# Mutating a minibinder against superoxide dismutase

The target is a eukaryotic superoxide dismutase, an enzyme that converts superoxide into oxygen and hydrogen peroxide.

Target sequence: MALTLPNVPYLNSGIPGLLTPHAVQIHVTKHHQGYITAANNLLKGSPFAGKSVEEIIKAADGPIFNNVAQHFNHSFYWECLTEQKKGISEAVESVLTKTFGSIKDFKDQFLQKASTVFGSGWVYLSKDPSGGLVIKQYANALNPIKEGGIPLLTVDAWEHNWYIDYENRKAEFFERFFDHVNWSFVELKFKAAGLI

Starting binder, 84 residues: SSDDDDDNGGGGGGGSLEDQIRRVQMLVENIYNTMADLLMLMEYLAESGEDNSDRIEDLQARYAVLAEQYPVYMKIKEELMAKL

Predicted complex (target, then binder):
């Protein structure tokens, strides 16, 4: 089955206070679509044709892995953002506080990792294979699925994520990021991971 | 190991030879991917129909810095691989 772009509810509106419509449209329709197009071309006739995205991420290497994993990373990232601000639930807040000390400490740690990614990569909050909550940087196209983890929240640390709106001011983007996290989506991921 | 453990500003950092090769290989791939990302950004800005010459010039300068670094790290990788 060919990979396709997911529905991005804010594709035409952008996310006021974070990303303009133009920035979102370029990121989705050029960058993410580019990964999809490359992945579909590479998958045709390969041993991975017909495998799920997660199966491919776990088993593939090289260009097939890179393009399929970037499709996953971007699809997951779009779900982590929302134009409709909603607060974090008490259940999610309690779990994060238990692990990281406070919501402020969690956010500070997550943003510190995002701001210090070398070159291109991703930052994920995930449940690792041992069952613990971790915040990790992932170089390039890497993500928690490759290593048996369960993704819960991500931010894109590739230059194309902020450049159009922020140029060299990536710290400003990351400072605004948490005001626009889709906490309803994050809560669903916590539930599916057995954390609440 | 976590990505935090990969920081090594100098050559000859800690860890096994295999760990050193792994770290420099990830760095080489990262520089290459970042260069490619900058080129794609320049292409999209050039196609927009707006005058983005200042932004494209900025991206070209960033690309040039990485283009100087890439062969240096490729050589470090090759030297480490030769010790296998």
């Amino acid at each position: 089955m060919a990979l396709t772009l997911p529905n991005v509810p804010y594709l035409n509106s952008g996310i006021p206070g974070l990303l303009t419509p133009h920035a979102v449209q370029i990121h989705v329709t050029k960058h993410h679509q580019g990964y999809i197009t490359a992945a579909n071309n590479l998958l045709k006739g390969s041993p991975f044709a017909g495998k799920s995205v997660e199966e491919i991420i776990k088993a593939a290497d090289g260009p097939i892995f890179n393009n399929v994993a970037q499709h996953f990373n971007h699809s997951f990232y779009w779900e982590c953002l929302t134009e409709q601000k909603k607060g974090i639930s008490e259940a999610v807040e309690s779990v994060l506080t238990k692990t990281f000390g406070s919501i402020k400490d969690f956010k500070d740690q997550f943003l510190q990792k995002a701001s210090t990614v070398f070159g291109s990569g991703w930052v994920y909050l995930s449940k690792d294979p041992s069952g613990g909550l971790v915040i990790k940087q992932y170089a390039n196209a890497l993500n928690p699925i490759k290593e048996g983890g369960i993704p819960l929240l991500t931010v894109d640390a590739w230059e194309h994520n902020w450049y159009i709106d922020y140029e060299n001011r990536k710290a400003e983007f990351f400072e605004r990021f948490f005001d626009h996290v889709n906490w309803s989506f994050v809560e669903l991921k916590f539930k599916a991971a057995g954390l609440i | 190991s976590s990505d935090d453990d990969d920081d090594n500003g100098g050559g000859g950092g800690g860890g096994s030879l295999e760990d050193q090769i792994r770290r420099v290989q990830m760095l080489v791939e990262n520089i290459y991917n970042t260069m490619a990302d900058l080129l794609m950004l320049m292409e999209y800005l050039a196609e927009s129909g707006e005058d983005n010459s200042d932004r494209i010039e900025d991206l070209q300068a960033r690309y040039a810095v990485l283009a100087e670094q890439y062969p240096v790290y490729m050589k470090i990788k090759e030297e480490l691989m030769a010790k296998l």

The site on the target includes a loop patch around F118, S120 and N140, a stretch from W158 to N168 that holds E159, H160 and Y163, and a helical edge bearing I26 and H31. The binder meets it with two helices, which follow an N-terminal loop rich in aspartate and glycine.

All structures and binding effects here are computational predictions, with no experimental measurement behind them. Each step mutates the parent, meaning the best design so far, and is compared with it.

## Step 1: S2P

Binder S2 lies in the N-terminal loop and has no lasting contact with the target. Proline here is predicted to be neutral, and the parent is kept. P2 makes no steady contact either, so its stiffer backbone probably matters little to the interface.

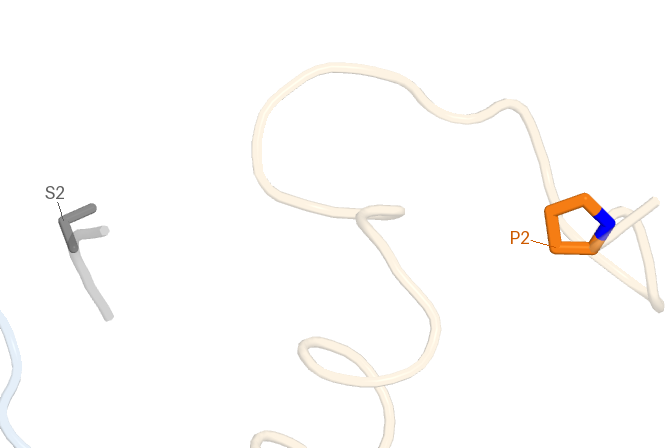
S2P, with the old binder overlaid on the new pose and no target residue near enough to draw; close-ups show old side chains in gray, new ones in orange and target residues in blue. Here and below, any dashes link polar atoms that lie close in one sampled model; a bond that most other predictions lack is treated as absent in the text.

## Step 2: D58M

On helix 2, binder D58 hydrogen-bonds to target Y163. The methionine variant ranks worse and is dropped. M58 only grazes the tyrosine, which suggests that a flexible, nonpolar side chain offers too little to replace the hydrogen bond.

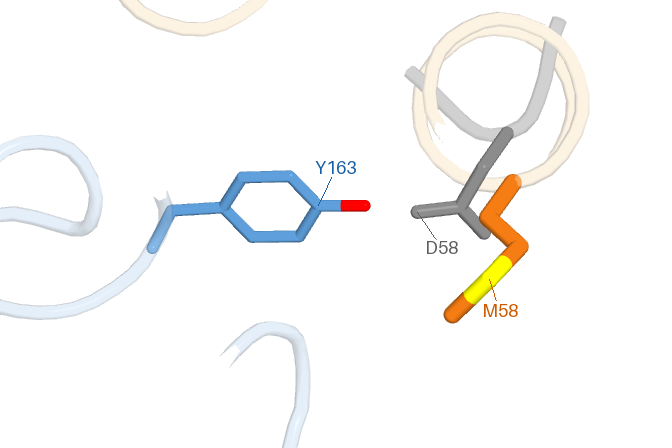
D58M beside target Y163.

## Step 3: Y44D

Binder Y44, on helix 1, rests against target I26, K30 and H31. Aspartate is predicted to be severely damaging, so tyrosine stays. The variant cannot be placed on the target with confidence. A short, charged side chain probably cannot cover the surface that the aromatic ring did.

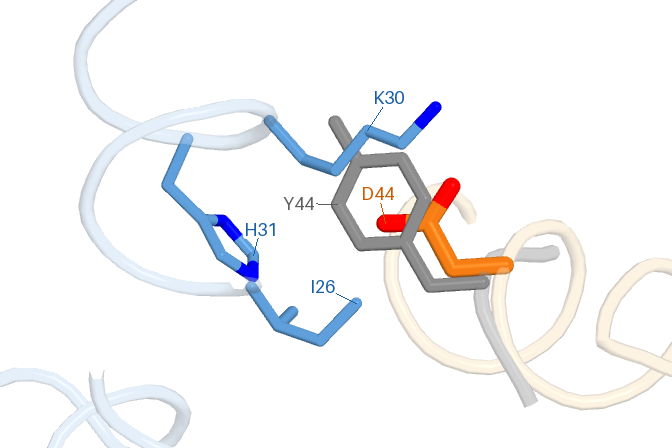
Y44D overlaid on the parent's pose, with target I26, K30 and H31.

## Step 4: L41F, R55E and R62Q

Binder L41, on helix 1, packs against target E159, H160 and Y163. On helix 2, R55 forms a salt bridge with target E167 and hydrogen-bonds to the I164 backbone, while R62 pairs with target E159 and leans on Y163.

The combination is computed to be highly unfavorable and is discarded. No reliable pose emerges. Removing positive charges that face glutamates could be costly, as could the added bulk at position 41, but this step cannot separate them.

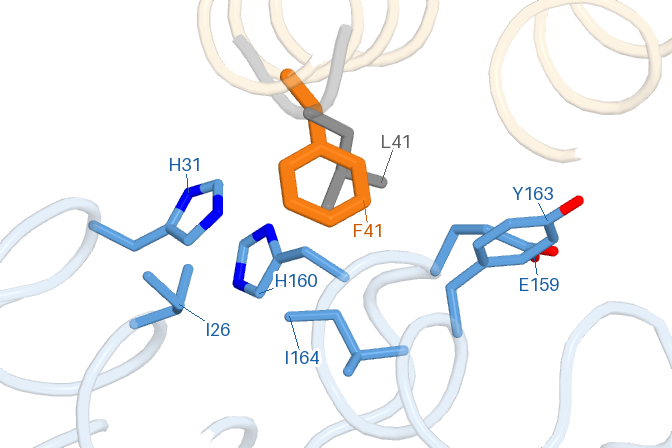
L41F among target I26, H31, E159, H160, Y163 and I164.

## Step 5: D3L, D58L and L59Y

Binder D3, in the loop, has no regular partner. On helix 2, D58 hydrogen-bonds to target Y163 and L59 packs against it. This variant ranks far worse, leaving the parent unchanged, and its binding pose is uncertain. Leucine cannot make the side-chain hydrogen bond of D58, and tyrosine may crowd position 59, though no single mutation can be blamed.

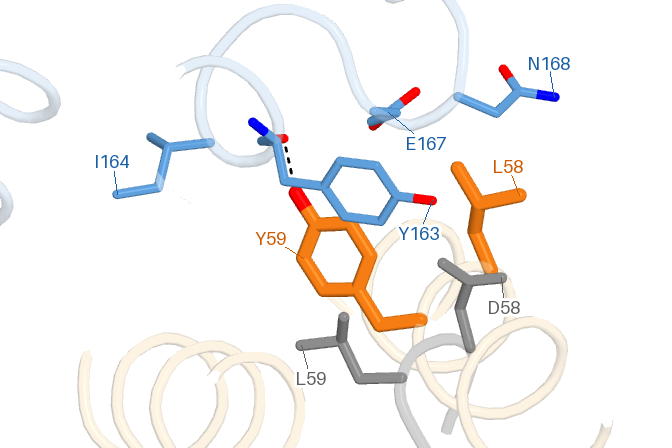
L59Y and D58L near target Y163, I164, E167 and N168.

## Step 6: G9Y

Binder G9 sits in the loop without a stable target contact. Tyrosine is predicted to be beneficial, and this variant becomes the parent. Y9 packs on target F118 and A139 and hydrogen-bonds to the F118 backbone. The gain probably comes from giving an idle position both a ring for packing and a polar group.

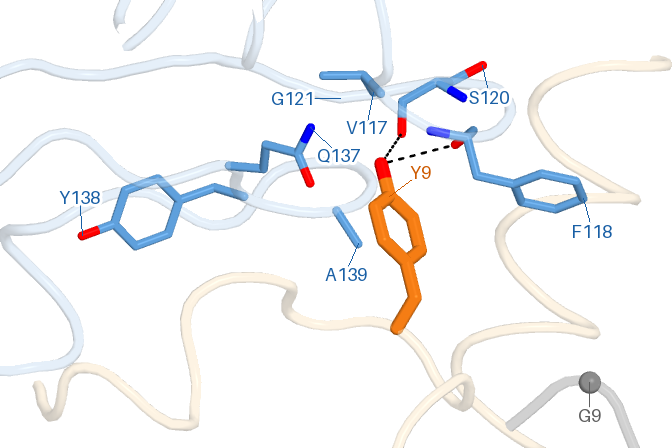
G9Y near target F118, Q137, Y138 and A139, with the old binder overlaid on the new pose.

## Step 7: A61E

Binder A61 is on helix 2 and does not engage the target. Glutamate is predicted to be tolerated, with no real gain, so it is not adopted. E61 finds no steady partner, which probably explains why the added charge matters so little.

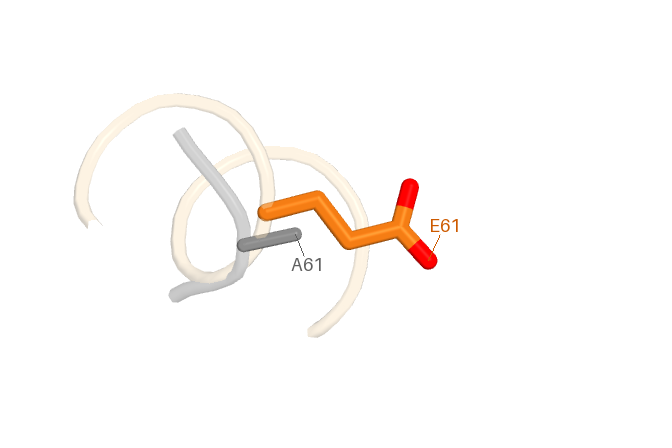
A61E, with no target residue near enough to draw.

## Step 8: M40Q

On helix 1, binder M40 packs against target H31. The glutamine variant ranks about level with the parent, which is retained. Q40 only brushes H31, while binder R55 picks up packing on target Y163. Either the methionine contact contributes little or the new contact offsets its loss.

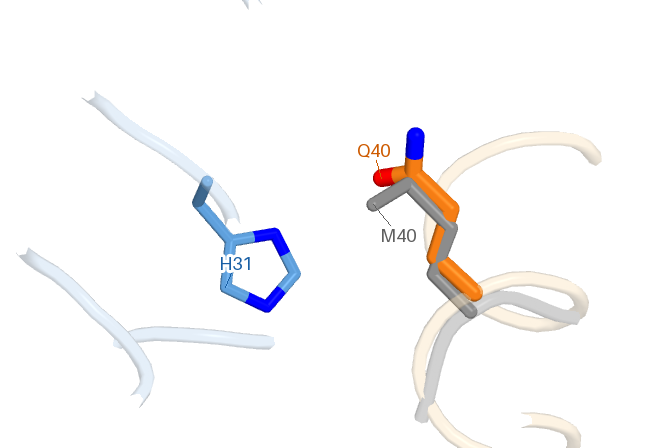
M40Q beside target H31.

## Step 9: D5L, E29D and D37N

Binder D5, in the loop, has no consistent contact, and E29, on helix 1, scarcely reaches target N140. Further along that helix, D37 packs on target W158 and H160, hydrogen-bonding to the H160 side chain and to the backbone of E159 and H160.

Together the mutations are predicted to be strongly deleterious, and none is kept. There is no trustworthy pose to inspect. D37N is the natural suspect, since asparagine removes the charge and swaps an acceptor oxygen for a donor group, but it is not tested alone.

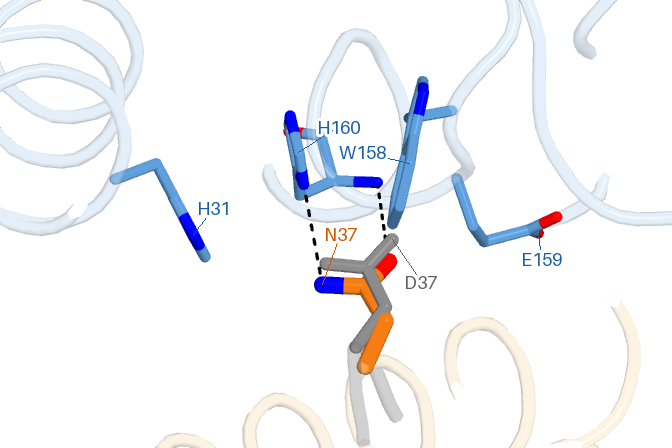
D37N with target H31, W158, E159 and H160.

## Step 10: L41F

Here the only mutation is at binder L41, which lies against target E159, H160 and Y163. Phenylalanine is computed to be highly unfavorable, and leucine remains. Again the complex cannot be modelled confidently, probably because the rigid ring is too large for the space. This mutation could by itself account for the result of step 4, which leaves the effects of R55E and R62Q unknown.

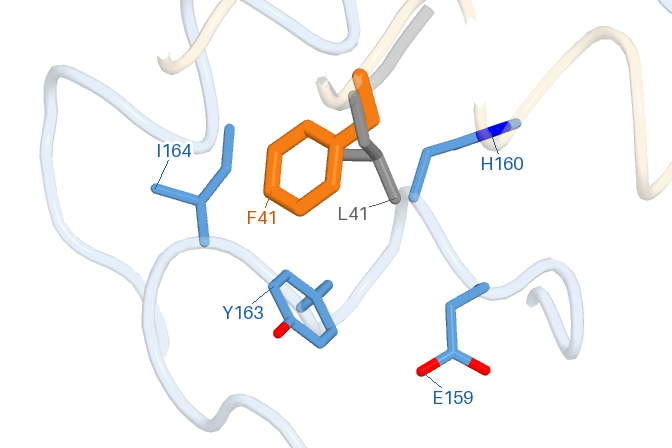
L41F overlaid on the parent's pose, with target E159, H160, Y163 and I164.

## Step 11: D7E, N8Q and L45F

In the binder's loop, D7 packs on target Q137 and N8 just reaches it. On helix 1, L45 has only a glancing contact with target Y163. The trio is predicted to be advantageous and is carried forward in the new parent.

E7 has no steady contact, Q8 skims target V117, F118 and Q137, and F45 packs on target Y163 and I164. Binder N30 also gains a backbone hydrogen bond to target N140. Fuller hydrophobic packing by F45 is a plausible explanation, but the credit belongs to the set.

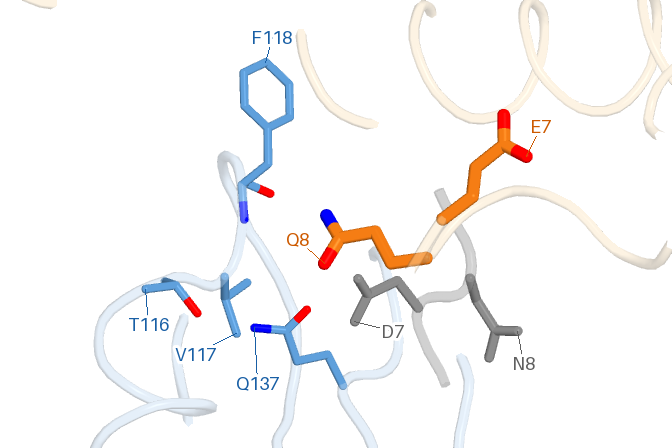
D7E and N8Q near target T116, V117, F118 and Q137, with the old binder overlaid on the new pose.

## Step 12: D6W, E29S and N30Q

Binder D6 has no fixed partner in the loop, and E29 lies at the fringe of target N140. Its helix 1 neighbor N30 hydrogen-bonds to the backbone of target F118 and S120, and meets N140 through packing and a backbone hydrogen bond. The variant ranks worse and is set aside.

W6 finds no lasting contact, while S29 hydrogen-bonds to target N140. Q30 keeps the bonds to F118 and S120 but leaves N140 to pack on F118 and A139. Binder T34 loses its hydrogen bond to the target S120 side chain. The longer glutamine may disturb this polar network, although its effect is not isolated.

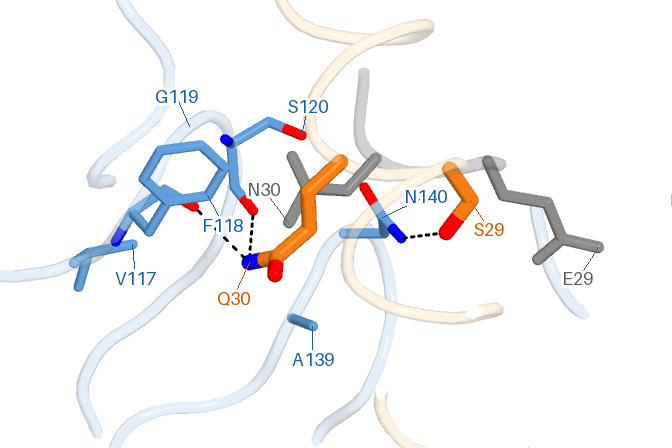
N30Q and E29S with target F118, G119, S120, A139 and N140.

## Step 13: Q8F

Binder Q8, in the loop, lightly touches target V117, F118 and Q137. Phenylalanine is predicted to be neutral, so the parent keeps glutamine. F8 does pack on target F118, Q137, Y138 and A139, and the contacts do not explain why this brings no gain.

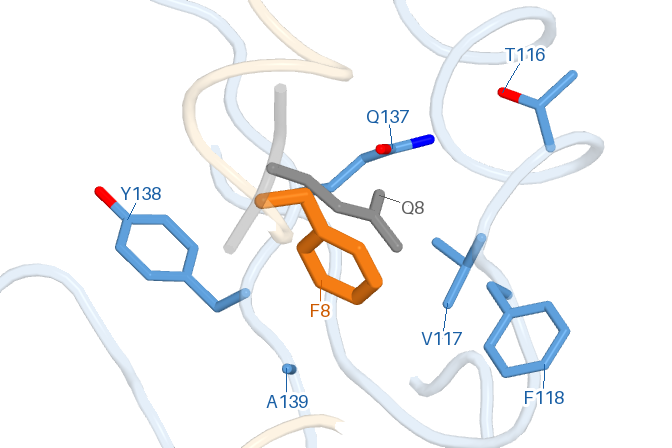
Q8F near target F118, Q137, Y138 and A139.

## Step 14: L38N

Binder L38, on helix 1, packs against target E159. Asparagine is computed to be unfavorable and is not retained. N38 hardly reaches E159, and binder T34 loses its hydrogen bonds to target S120. Binder N30 trades packing on target N140 for G119, and binder E7 picks up target K136. Leucine's bulk may help hold helix 1 where its polar groups can pair.

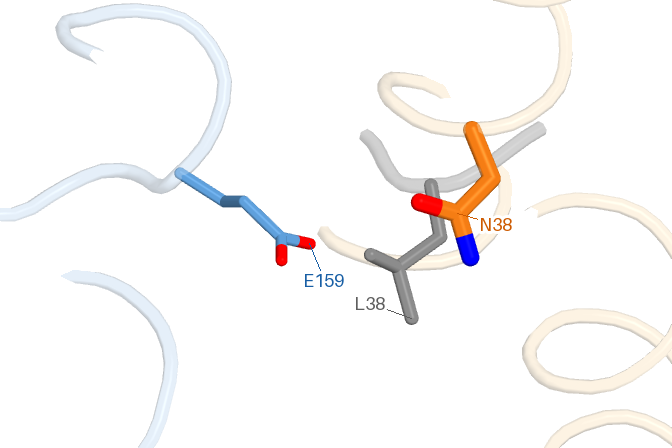
L38N beside target E159.

## Step 15: L59A

On helix 2, binder L59 rests on target Y163. Trimming it to alanine is predicted to be severely damaging, and the parent stands.

A59 still packs on Y163 and adds a backbone hydrogen bond to it, and binder E7 and Q8 gain some packing. However, binder L41 loses its packing on target E159 and H160, and D37 loses its bond to the E159 backbone. The smaller residue may let the helices settle differently, disturbing contacts away from the mutation.

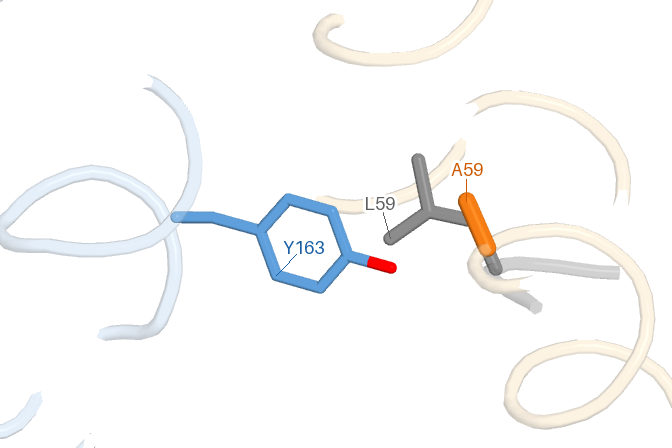
L59A beside target Y163.

## Step 16: R55H

In the current parent, binder R55 on helix 2 packs on target E167 and forms a salt bridge with it. Histidine ranks worse, so arginine is kept.

H55 still packs on E167, but a hydrogen bond replaces the salt bridge. Binder Q8 gains a backbone bond with target A139, while N30 loses its backbone bond to target N140 and D37 its packing on target W158. A shorter, mostly uncharged side chain is probably a poorer partner for glutamate.

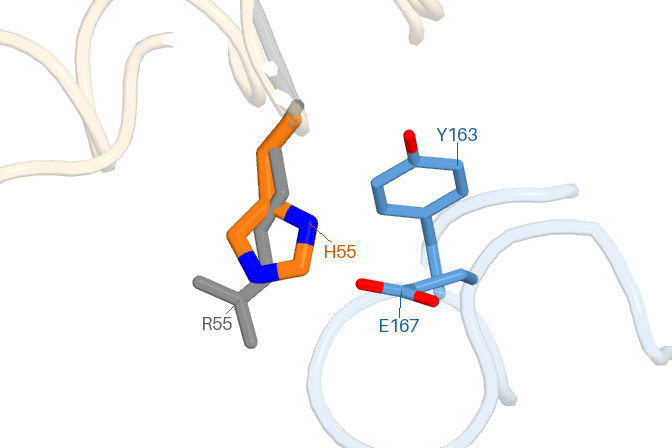
R55H with target Y163 and E167.

## Step 17: R55L

Binder R55, the salt-bridge partner of target E167, now becomes leucine. The mutation is predicted to be deleterious and is left behind. L55 offers E167 only packing, and binder D37, L41 and F45 lose packing on target W158, H160 and I164, respectively. Both histidine and leucine give up the salt bridge, which suggests that the positive charge matters here.

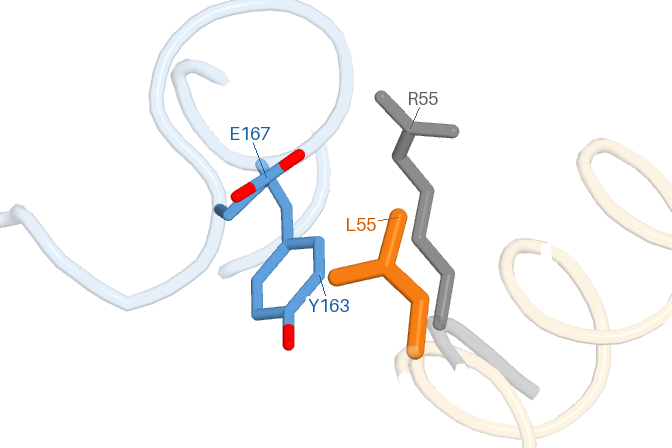
R55L with target Y163 and E167.

## Step 18: Q69M

Binder Q69, on helix 2, makes only faint contact with target F118. Methionine is computed to be favorable, and the variant replaces the parent. M69 packs on F118, probably because its flexible, sulfur-containing side chain suits an aromatic ring better than a polar amide does.

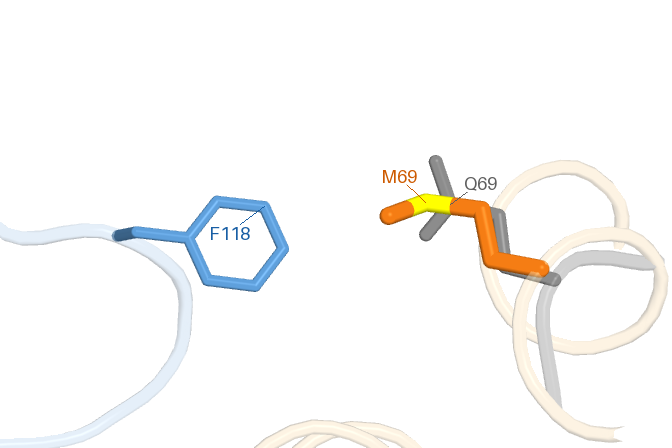
Q69M beside target F118.

## The best design

The best design carries D7E, N8Q, G9Y, L45F and Q69M. It ranks far better than the starting binder, and its interface is predicted with confidence.

Final sequence: SSDDDDEQYGGGGGGSLEDQIRRVQMLVENIYNTMADLLMLMEYFAESGEDNSDRIEDLQARYAVLAEMYPVYMKIKEELMAKL

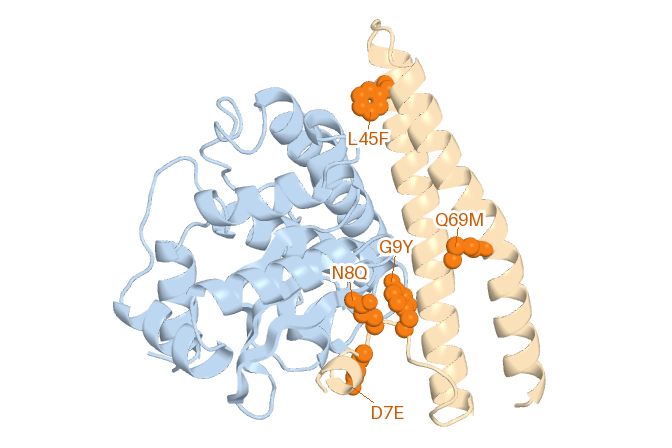
The final complex, with the target in pale blue, the binder in pale orange and side chains that differ from the start as orange spheres.

## What the predictions favor for this target

Around target F118 and A139, the predictions favor nonpolar packing. In the final model, binder L27, I31 and M69 lie against F118, and Y9 against A139. Extra contact does not always help, as Q8F shows.

Along binder helix 1, they favor keeping the short polar residues. N30, N33 and T34 hydrogen-bond around target F118, S120 and N140, and D37 to target E159 and H160. Variants containing N30Q or D37N rank lower, although both include other mutations.

From target E159 to I164, hydrophobic side chains of the appropriate size are preferred: leucine at binder positions 38, 41 and 59, with F45, adopted as part of a set, packing alongside. Position 44 favors tyrosine over aspartate, and its ring finally meets target H22, I26 and I164. Binder R55 supplies a positive charge for target E167, and D58 a hydrogen-bond partner for target Y163. Binder R62 pairs with target E159, though it is never changed alone.

The mutations most clearly to avoid are L41F, Y44D and L59A, followed by L38N, D58M and uncharged replacements for R55. The substitutions tried at binder positions 2, 40 and 61 make little predicted difference.